# Shaping a nanobody against 7,8-dihydroneopterin aldolase

The binder covers a mostly helical surface of its target, 7,8-dihydroneopterin aldolase from the PVC group. Two helical stretches display leucine, alanine and valine among polar and charged residues, and adjoining loops complete the site.

Target sequence: MESKMDRIFIVDLKVMSLIGVYPEERESPQPLLINVALSCDLHAAGQSDVLEDTIDYHQLERSIVALVEESQVELLEVLAEQIAVLGLADMRVKEVVVRIEKTGALDASRAAAVEVIREQR

Starting nanobody (VHH): QVQLVESGGGLVQPRGSLRLSCAASGFKGRIIVVSWYRQAPGKEREMVSTIWLIDGNTNYSDSVKGRFTISRDNAKNTVYLHMNSLKPEDTAVYYCNALDSGGIPWGQGTQVTVSS

In silico complex, binder last:
């Protein structure tokens, strides 16, 4: 897809989460590394210098942290879906890409990761 | 499990007002975001308004800006949609949807009919 839409990023959000199916994973939070890309038109904010004309990425970050820290889900895919819902909660976001890395998950790899792409409807 | 129940719909005259309620019940959990959607007959469901419960910020579709207000009552675990200056094109079933740490529940919907 050759979209030329502007984007806003949340880069390398580090948060602790109960995640995974194994018993030890249900008892101790693990670090997750989260990256979010929001496709949206930034032209108005670039002209007006008014926060209301852009996506409030601080609000989004705080919401993601709150969701993830309280999460009891087992699969990264479920968490990624929920974060995508947060990204699309602002109607001006046309597409969200959520990537979650479980950095402590594997012995021979740096991380296990999922990435989901969801569009505004 | 979190459940959402919409209420407050009904028949109203043009330029009238209604207040819809989205009452949450169920387990302990922090509801992060609540959105109102609507679906008119033969059309796709569309987002109308959103409230972010962490800070109370709100968002509105262009079709309802200035006429609708979303608000919350934390004590009652309820989100409201205050609809003013209603038009026949606002006729639809209105649904609320929430993001909670345990899921993404939907309500069953409440009918709003604006006579022409």
């Amino acid at each position: 897809m050759e979209s030329k839409m502007d984007r806003i990023f949340i880069v390398d959000l580090k948060v602790m989460s109960l995640i995974g199916v194994y018993p030890e994973e249900r008892e101790s939070p693990q670090p997750l590394l989260i990256n979010v890309a929001l496709s949206c038109d930034l032209h108005a904010a670039g002209q007006s210098d008014v926060l209301e004309d852009t996506i409030d990425y601080h609000q989004l970050e705080r919401s993601i942290v709150a969701l993830v820290e309280e999460s009891q889900v087992e699969l990264l895919e479920v968490l990624a879906e929920q974060i995508a819902v947060l990204g699309l909660a602002d109607m001006r976001v046309k597409e969200v890409v959520v990537r979650i890395e479980k950095t402590g998950a594997l012995d021979a790899s740096r991380a296990a990761a999922v990435e989901v792409i969801r569009e505004q409807r | 499990q979190v459940q959402l129940v919409e209420s407050g719909g009904g028949l109203v005259q043009p330029r009238g007002s209604l207040r819809l309620s989205c009452a949450a019940s169920g387990f302990k959990g922090r509801i992060i975001v609540v959105s109102w959607y609507r679906q008119a007959p033969g059309k796709e469901r569309e987002m109308v308004s959103t409230i972010w419960l962490i800070d109370g910020n709100t968002n509105y579709s262009d079709s309802v800006k200035g006429r609708f207000t979303i608000s919350r009552d934390n004590a009652k675990n309820t989100v409201y949609l205050h609809m003013n200056s209603l038009k026949p094109e606002d006729t639809a079933v209105y649904y609320c949807n929430a993001l909670d740490s345990g899921g993404i529940p939907w309500g069953q919907g409440t009918q709003v009919t604006v006579s022409s």

Residues are numbered sequentially along each chain, not by an antibody scheme. All structures and changes in binding here are computed, not measured. Each variant is built on the working design, the best so far, and compared with it.

At the start, the binder's CDR1 sets I32 against target S63 and A66 and V33 against target L86, while R30 forms a salt bridge with target E70. CDR2 meets target residues including Q59, R62 and A89. In CDR3, L99 rests on target L67, Q82 and L86.

## 1. W52L and D55T

With W52L and D55T, predicted binding deteriorates sharply versus the working design. In CDR2, W52 spans target Q59 and A89, whereas the smaller leucine meets L86 and A89. Binder T55 touches target S63 but lacks the aspartate's hydrogen bond to Q59 and salt bridge with R62. The pose shifts, and binder T50 loses its hydrogen bond to the target's A89 backbone. Losing either the ring or the charge could be responsible.

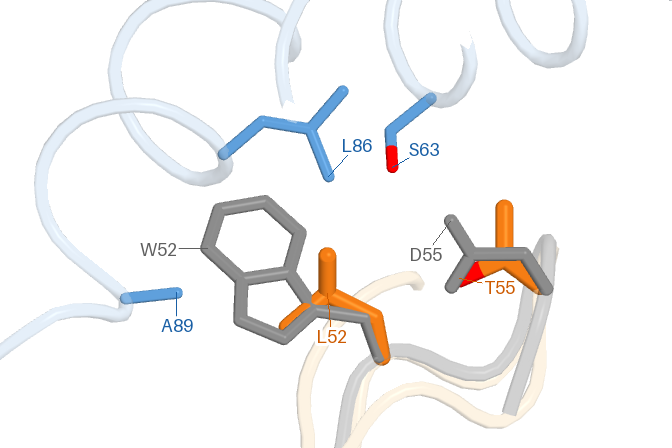
W52L and D55T near target S63, L86 and A89, with the old binder laid onto the new pose, old side chains gray, new ones orange and target residues blue. In every panel, a dashed line is a polar contact in that particular model; a bond that most other predictions lack is treated as absent in the text.

## 2. T50S and I54Y

Our model suggests that T50S with I54Y hinders recognition of the target. Serine keeps the hydrogen bond to the target's A89 backbone but, without threonine's methyl group, stops packing against that residue. Also in CDR2, the bulky Y54 retains target R62 and gives up S63. A looser fit is a plausible cause, and the starting design stays.

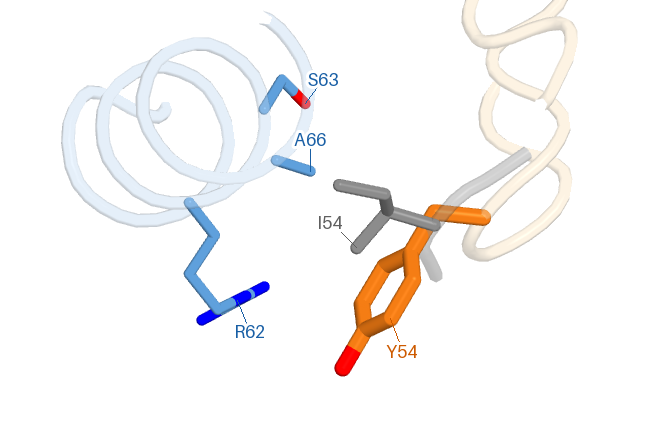
I54Y beside target R62, S63 and A66.

## 3. W52F and D100S

The model says W52F with D100S strengthens the interface. Phenylalanine keeps the tryptophan's contacts with target Q59 and A89 and adds L86, so the compact ring may suit this nonpolar patch better. CDR3 position 100 only grazes target L67 and Q82 before and after, but the backbone of neighboring S101 gains a hydrogen bond to Q82. Binder D55 loses its hydrogen bond to target Q59. Either mutation could supply the net gain, and both enter the working design.

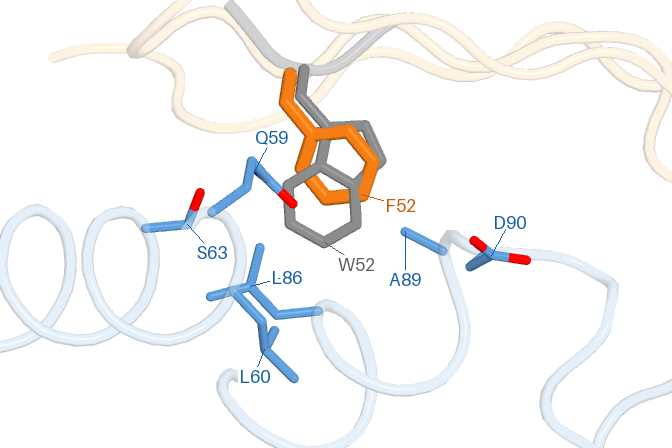
W52F among target Q59, L60, S63, L86, A89 and D90.

## 4. T50Y and I104V

T50Y and I104V are predicted to make a far poorer binder than the working design. Tyrosine lies against target A89 and D90 without threonine's hydrogen bond to the backbone. In CDR3, the shorter V104 loses steady contact with target Q82 and V85. The pose shifts, perhaps to accommodate the large ring, and neither mutation is kept.

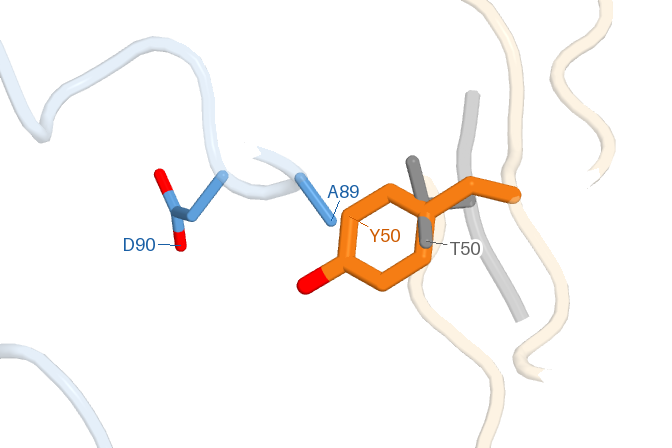
T50Y next to target A89 and D90.

## 5. I32V, F52N and S100Q

With I32V, F52N and S100Q, computed binding falls far below that of the working design. Binder I32 covers target S63, A66, L67 and L86, but valine reaches only L67. Binder N52 hydrogen-bonds to target S63 in place of the ring's packing on Q59, L86 and A89, while position 100 remains marginal. The new polar contact probably cannot repay so much lost packing, and the variant is dropped.

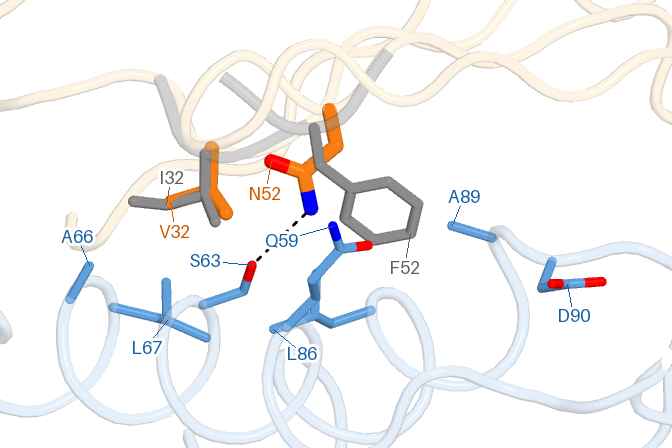
I32V and F52N with target Q59, S63, A66, L67, L86, A89 and D90.

## 6. V33L and I54L

Our model suggests that V33L with I54L enhances recognition. In CDR1, the longer L33 keeps target L86 and extends to A89. In CDR2, position 54 moves from target A66 to R62, whose side chain offers a hydrocarbon stem. Binder F52 adds target S63, and binder D55 and N57 settle against target Q59. Fuller packing may explain the gain, though the two effects cannot be separated. Both leucines are carried forward.

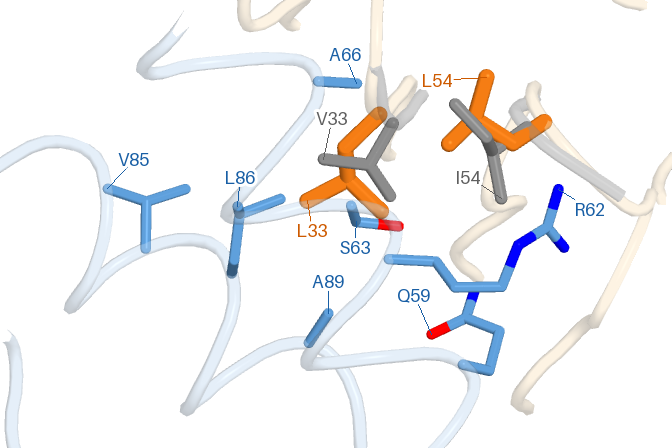
V33L and I54L with target Q59, R62, S63, A66, V85, L86 and A89.

## 7. L54M and L99F

According to the model, L54M with L99F greatly weakens the interface. Both positions keep their target partners: R62 for M54, and L67, Q82, V85 and L86 for F99. Elsewhere, binder N57 gains a hydrogen bond to target D56, but binder L33 and T50 both lose target A89. A bulkier residue at 99 may prop them away from the surface. The working design is unchanged.

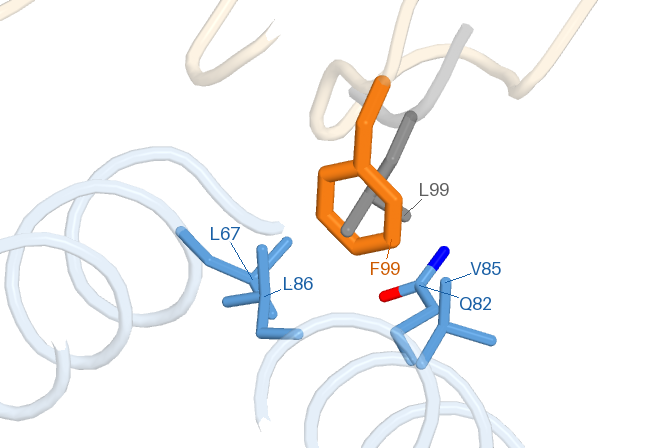
L99F against target L67, Q82, V85 and L86.

## 8. T50I, F52I and S101A

T50I, F52I and S101A are expected to give a much poorer binder. Binder I50 still touches target A89 but has no hydroxyl to bond with its backbone. Binder I52 only skims target Q59, S63 and A89 and loses L86. In CDR3, A101 keeps target E70 and releases S71. The CDR2 losses look the likelier cause, and the variant is set aside.

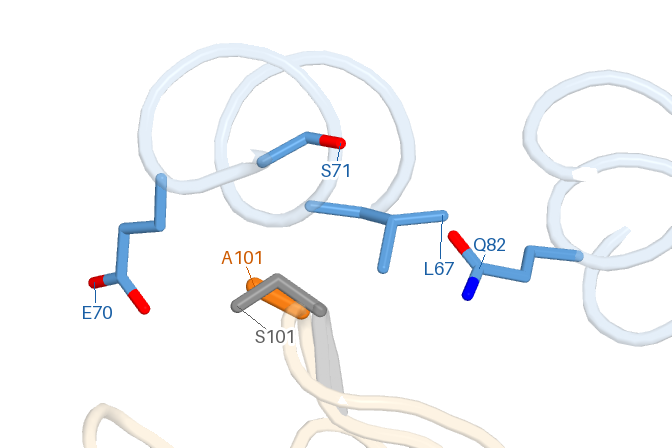
S101A near target L67, E70, S71 and Q82.

## 9. L33F and D55T

With L33F and D55T, modelled binding deteriorates steeply. Phenylalanine adds target V85 to the leucine's L86 and A89, and T55 preserves the hydrogen bond and packing with target Q59. However, binder T50 loses its hold on target A89, and binder F52 leaves target S63. The larger ring may crowd its neighbors, though the lost charge at 55 could also matter. Neither mutation is retained.

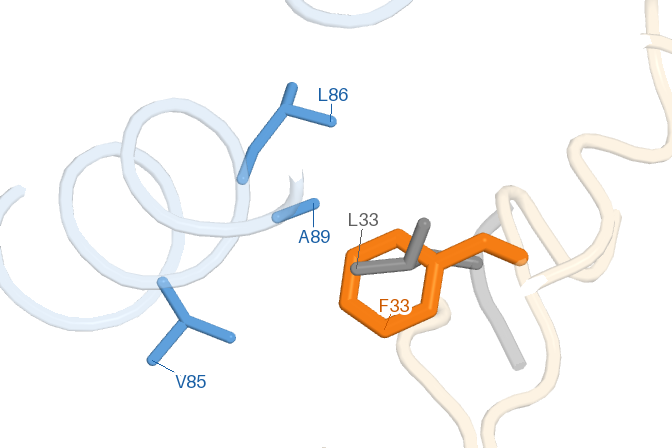
L33F beside target V85, L86 and A89.

## 10. L33G, F52T and L99N

Our model suggests that L33G, F52T and L99N together severely hinder recognition. Glycine has no side chain to cover target L86 and A89, and threonine keeps only a faint contact with target S63. Asparagine hydrogen-bonds to target Q82, including its backbone, but abandons L67, V85 and L86. Uncovering so much hydrophobic surface probably outweighs the new bonds, and the working design stands.

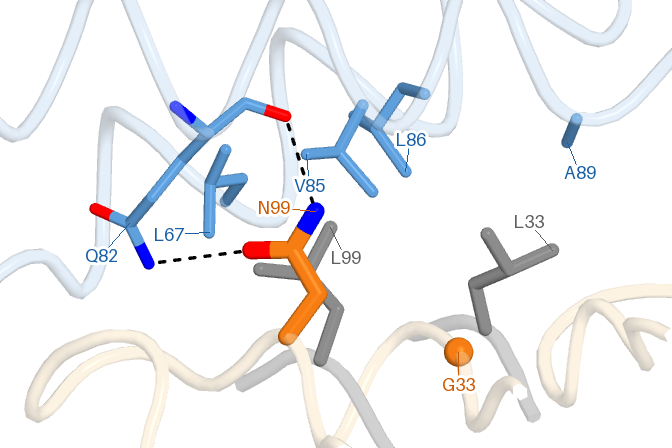
L99N and L33G with target L67, Q82, V85, L86 and A89.

## 11. G29S, S101A and I104N

The model says G29S, S101A and I104N together strengthen the interface. CDR1 position 29 only brushes target E70 in either form. Binder A101 keeps target E70 but not S71, and binder N104 trades packing on target Q82 for a light touch on V85. Binder N59 gains contact with target A89, while binder R30 loses its packing on target E70. These contacts do not explain the improvement. All three mutations join the working design.

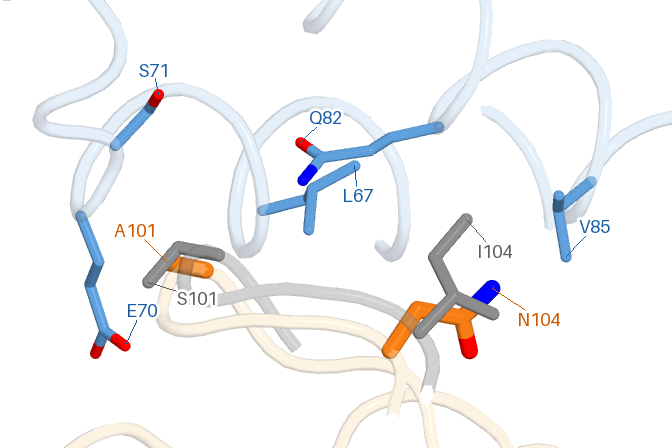
S101A and I104N near target L67, E70, S71, Q82 and V85.

## 12. I32Q, L33D and T50N

I32Q, L33D and T50N are predicted to yield a far poorer binder. In the working design, I32 covers target S63, A66 and L67, L33 covers target L86 and A89, and T50 bonds to the A89 backbone. The variant cannot be placed reliably, so its contacts are unknown. Burying an amide and a negative charge against largely nonpolar surface is probably costly, and the mutations are discarded.

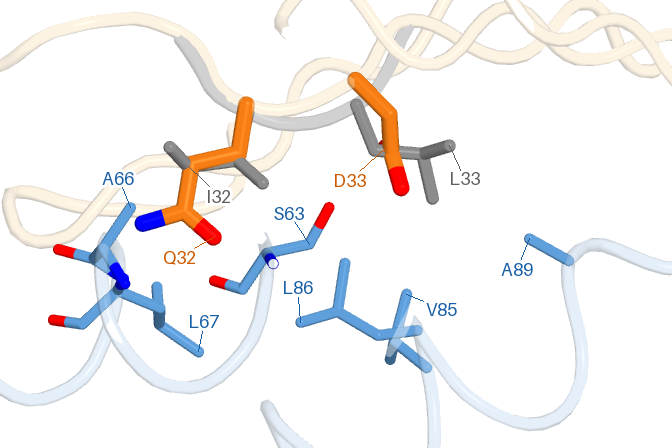
I32Q and L33D, with the variant laid onto the earlier design's pose, near target S63, A66, L67, V85, L86 and A89.

## 13. T50L and S100F

With T50L and S100F, predicted binding declines. Leucine touches target A89 but cannot supply threonine's hydrogen bond, and binder L33 and N59 also lose that alanine. Even as phenylalanine, position 100 hardly reaches target L67 and Q82. Position 50 is therefore the likelier source of the loss, and the working design stays.

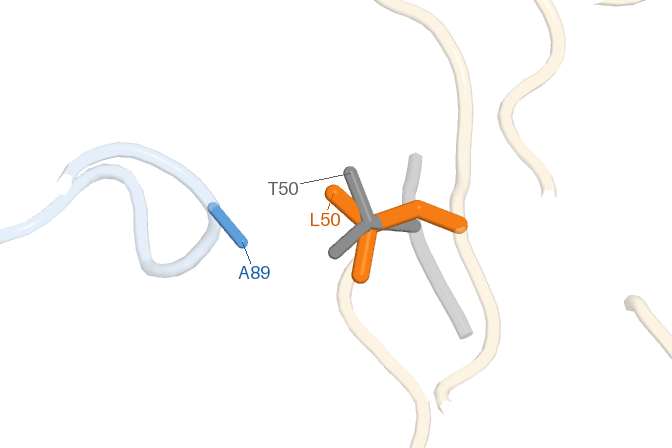
T50L next to target A89.

## 14. L54G and L99M

Our model suggests that L54G with L99M impairs recognition. Glycine gives up the contact with target R62 and may make CDR2 more flexible. Methionine keeps target L67, Q82 and V85 but misses L86. Each mutation removes some packing, so either could contribute, and both leucines remain.

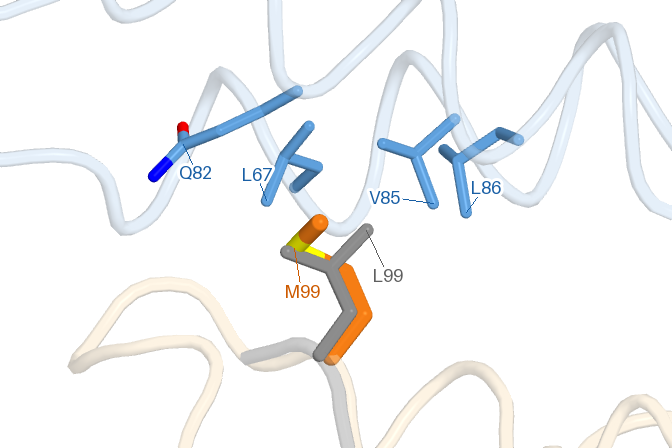
L99M against target L67, Q82, V85 and L86.

## 15. I32N and A101K

In the model, I32N with A101K greatly weakens the interface. Asparagine retains target L67 but loses S63 and A66. Lysine adds contact with target S71 and a hydrogen bond to the E70 backbone. Meanwhile, binder R30 loses its backbone hydrogen bond to target E70, and binder L99 leaves target L67. The loss fits a need for hydrophobic bulk at 32, although the lysine may share the blame. Neither is kept.

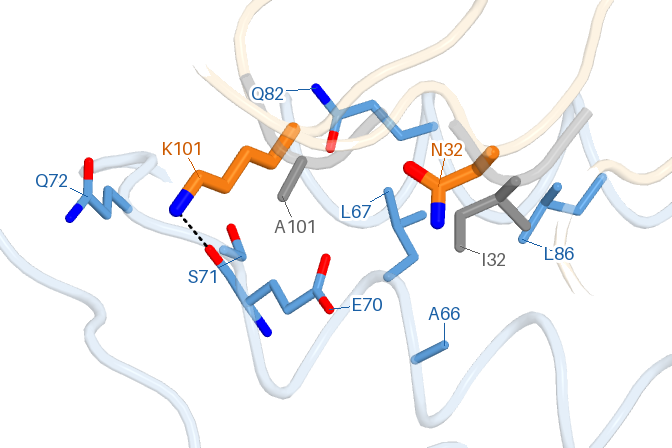
A101K and I32N with target A66, L67, E70, S71, Q72, Q82 and L86.

## 16. R30S and L99I

R30S and L99I give a binder expected to be about on par with the working design. Binder S30 loses the salt bridge with target E70 but still bonds to it through its own backbone. Isoleucine covers target L67, Q82, V85 and L86 as leucine does, and binder S100 and N104 gain hydrogen bonds to Q82. The salt bridge may matter little, or these gains may offset it. The working design is retained.

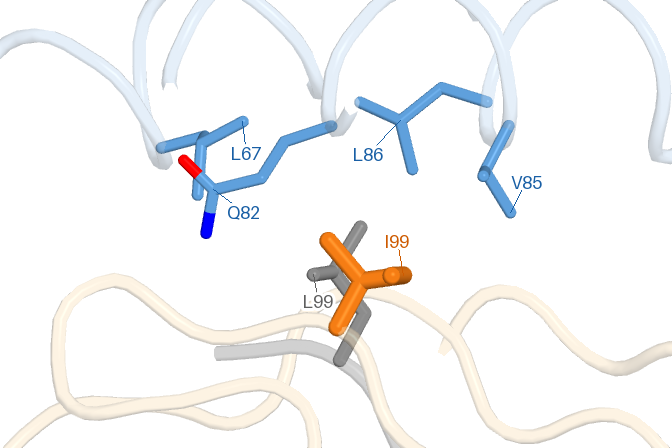
L99I among target L67, Q82, V85 and L86.

## The resulting design

The best design is variant 11, which is predicted to bind far better than the start. It carries G29S, V33L, W52F, I54L, D100S, S101A and I104N. Its confidently modelled interface also involves the framework, with binder M47 against target M91 and a salt bridge from binder E44 to target R121.

Final sequence: QVQLVESGGGLVQPRGSLRLSCAASGFKSRIILVSWYRQAPGKEREMVSTIFLLDGNTNYSDSVKGRFTISRDNAKNTVYLHMNSLKPEDTAVYYCNALSAGGNPWGQGTQVTVSS

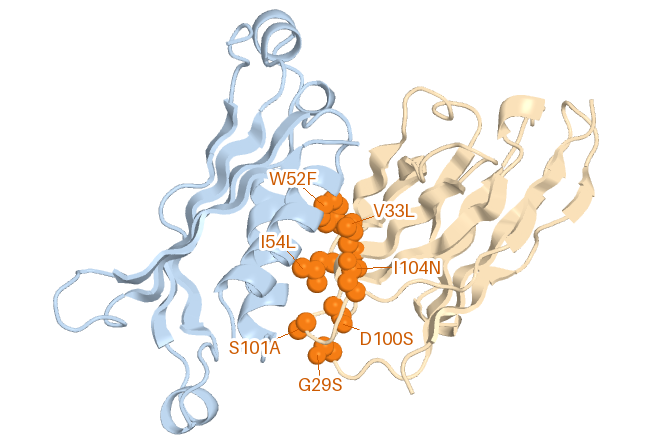
The whole final complex, with the target pale blue, the binder pale orange and side chains that differ from the start as orange spheres.

## What this target wants from a binder

Because every variant combines mutations, preferences at single positions are inferences. The predictions favor well-fitted hydrophobic side chains over target A66, L67, V85, L86 and A89. In the binder, this means isoleucine at 32, leucine at 33, an aromatic ring at 52 (phenylalanine in the best design), and leucine or perhaps isoleucine at 99.

Beside that core, they favor threonine at binder position 50, which both packs against target A89 and hydrogen-bonds to its backbone. Leucine at 54 and aspartate at 55 suit the edge formed by target R62 and Q59. Binder positions 29, 100 and 104 make little direct contact in the best design and accept small polar residues.

The predictions disfavor shrinking the core side chains or making them polar, even for a new hydrogen bond. They also argue against phenylalanine at binder position 33 or 99, and against changes that replace T50 or pull it from the target's A89 backbone.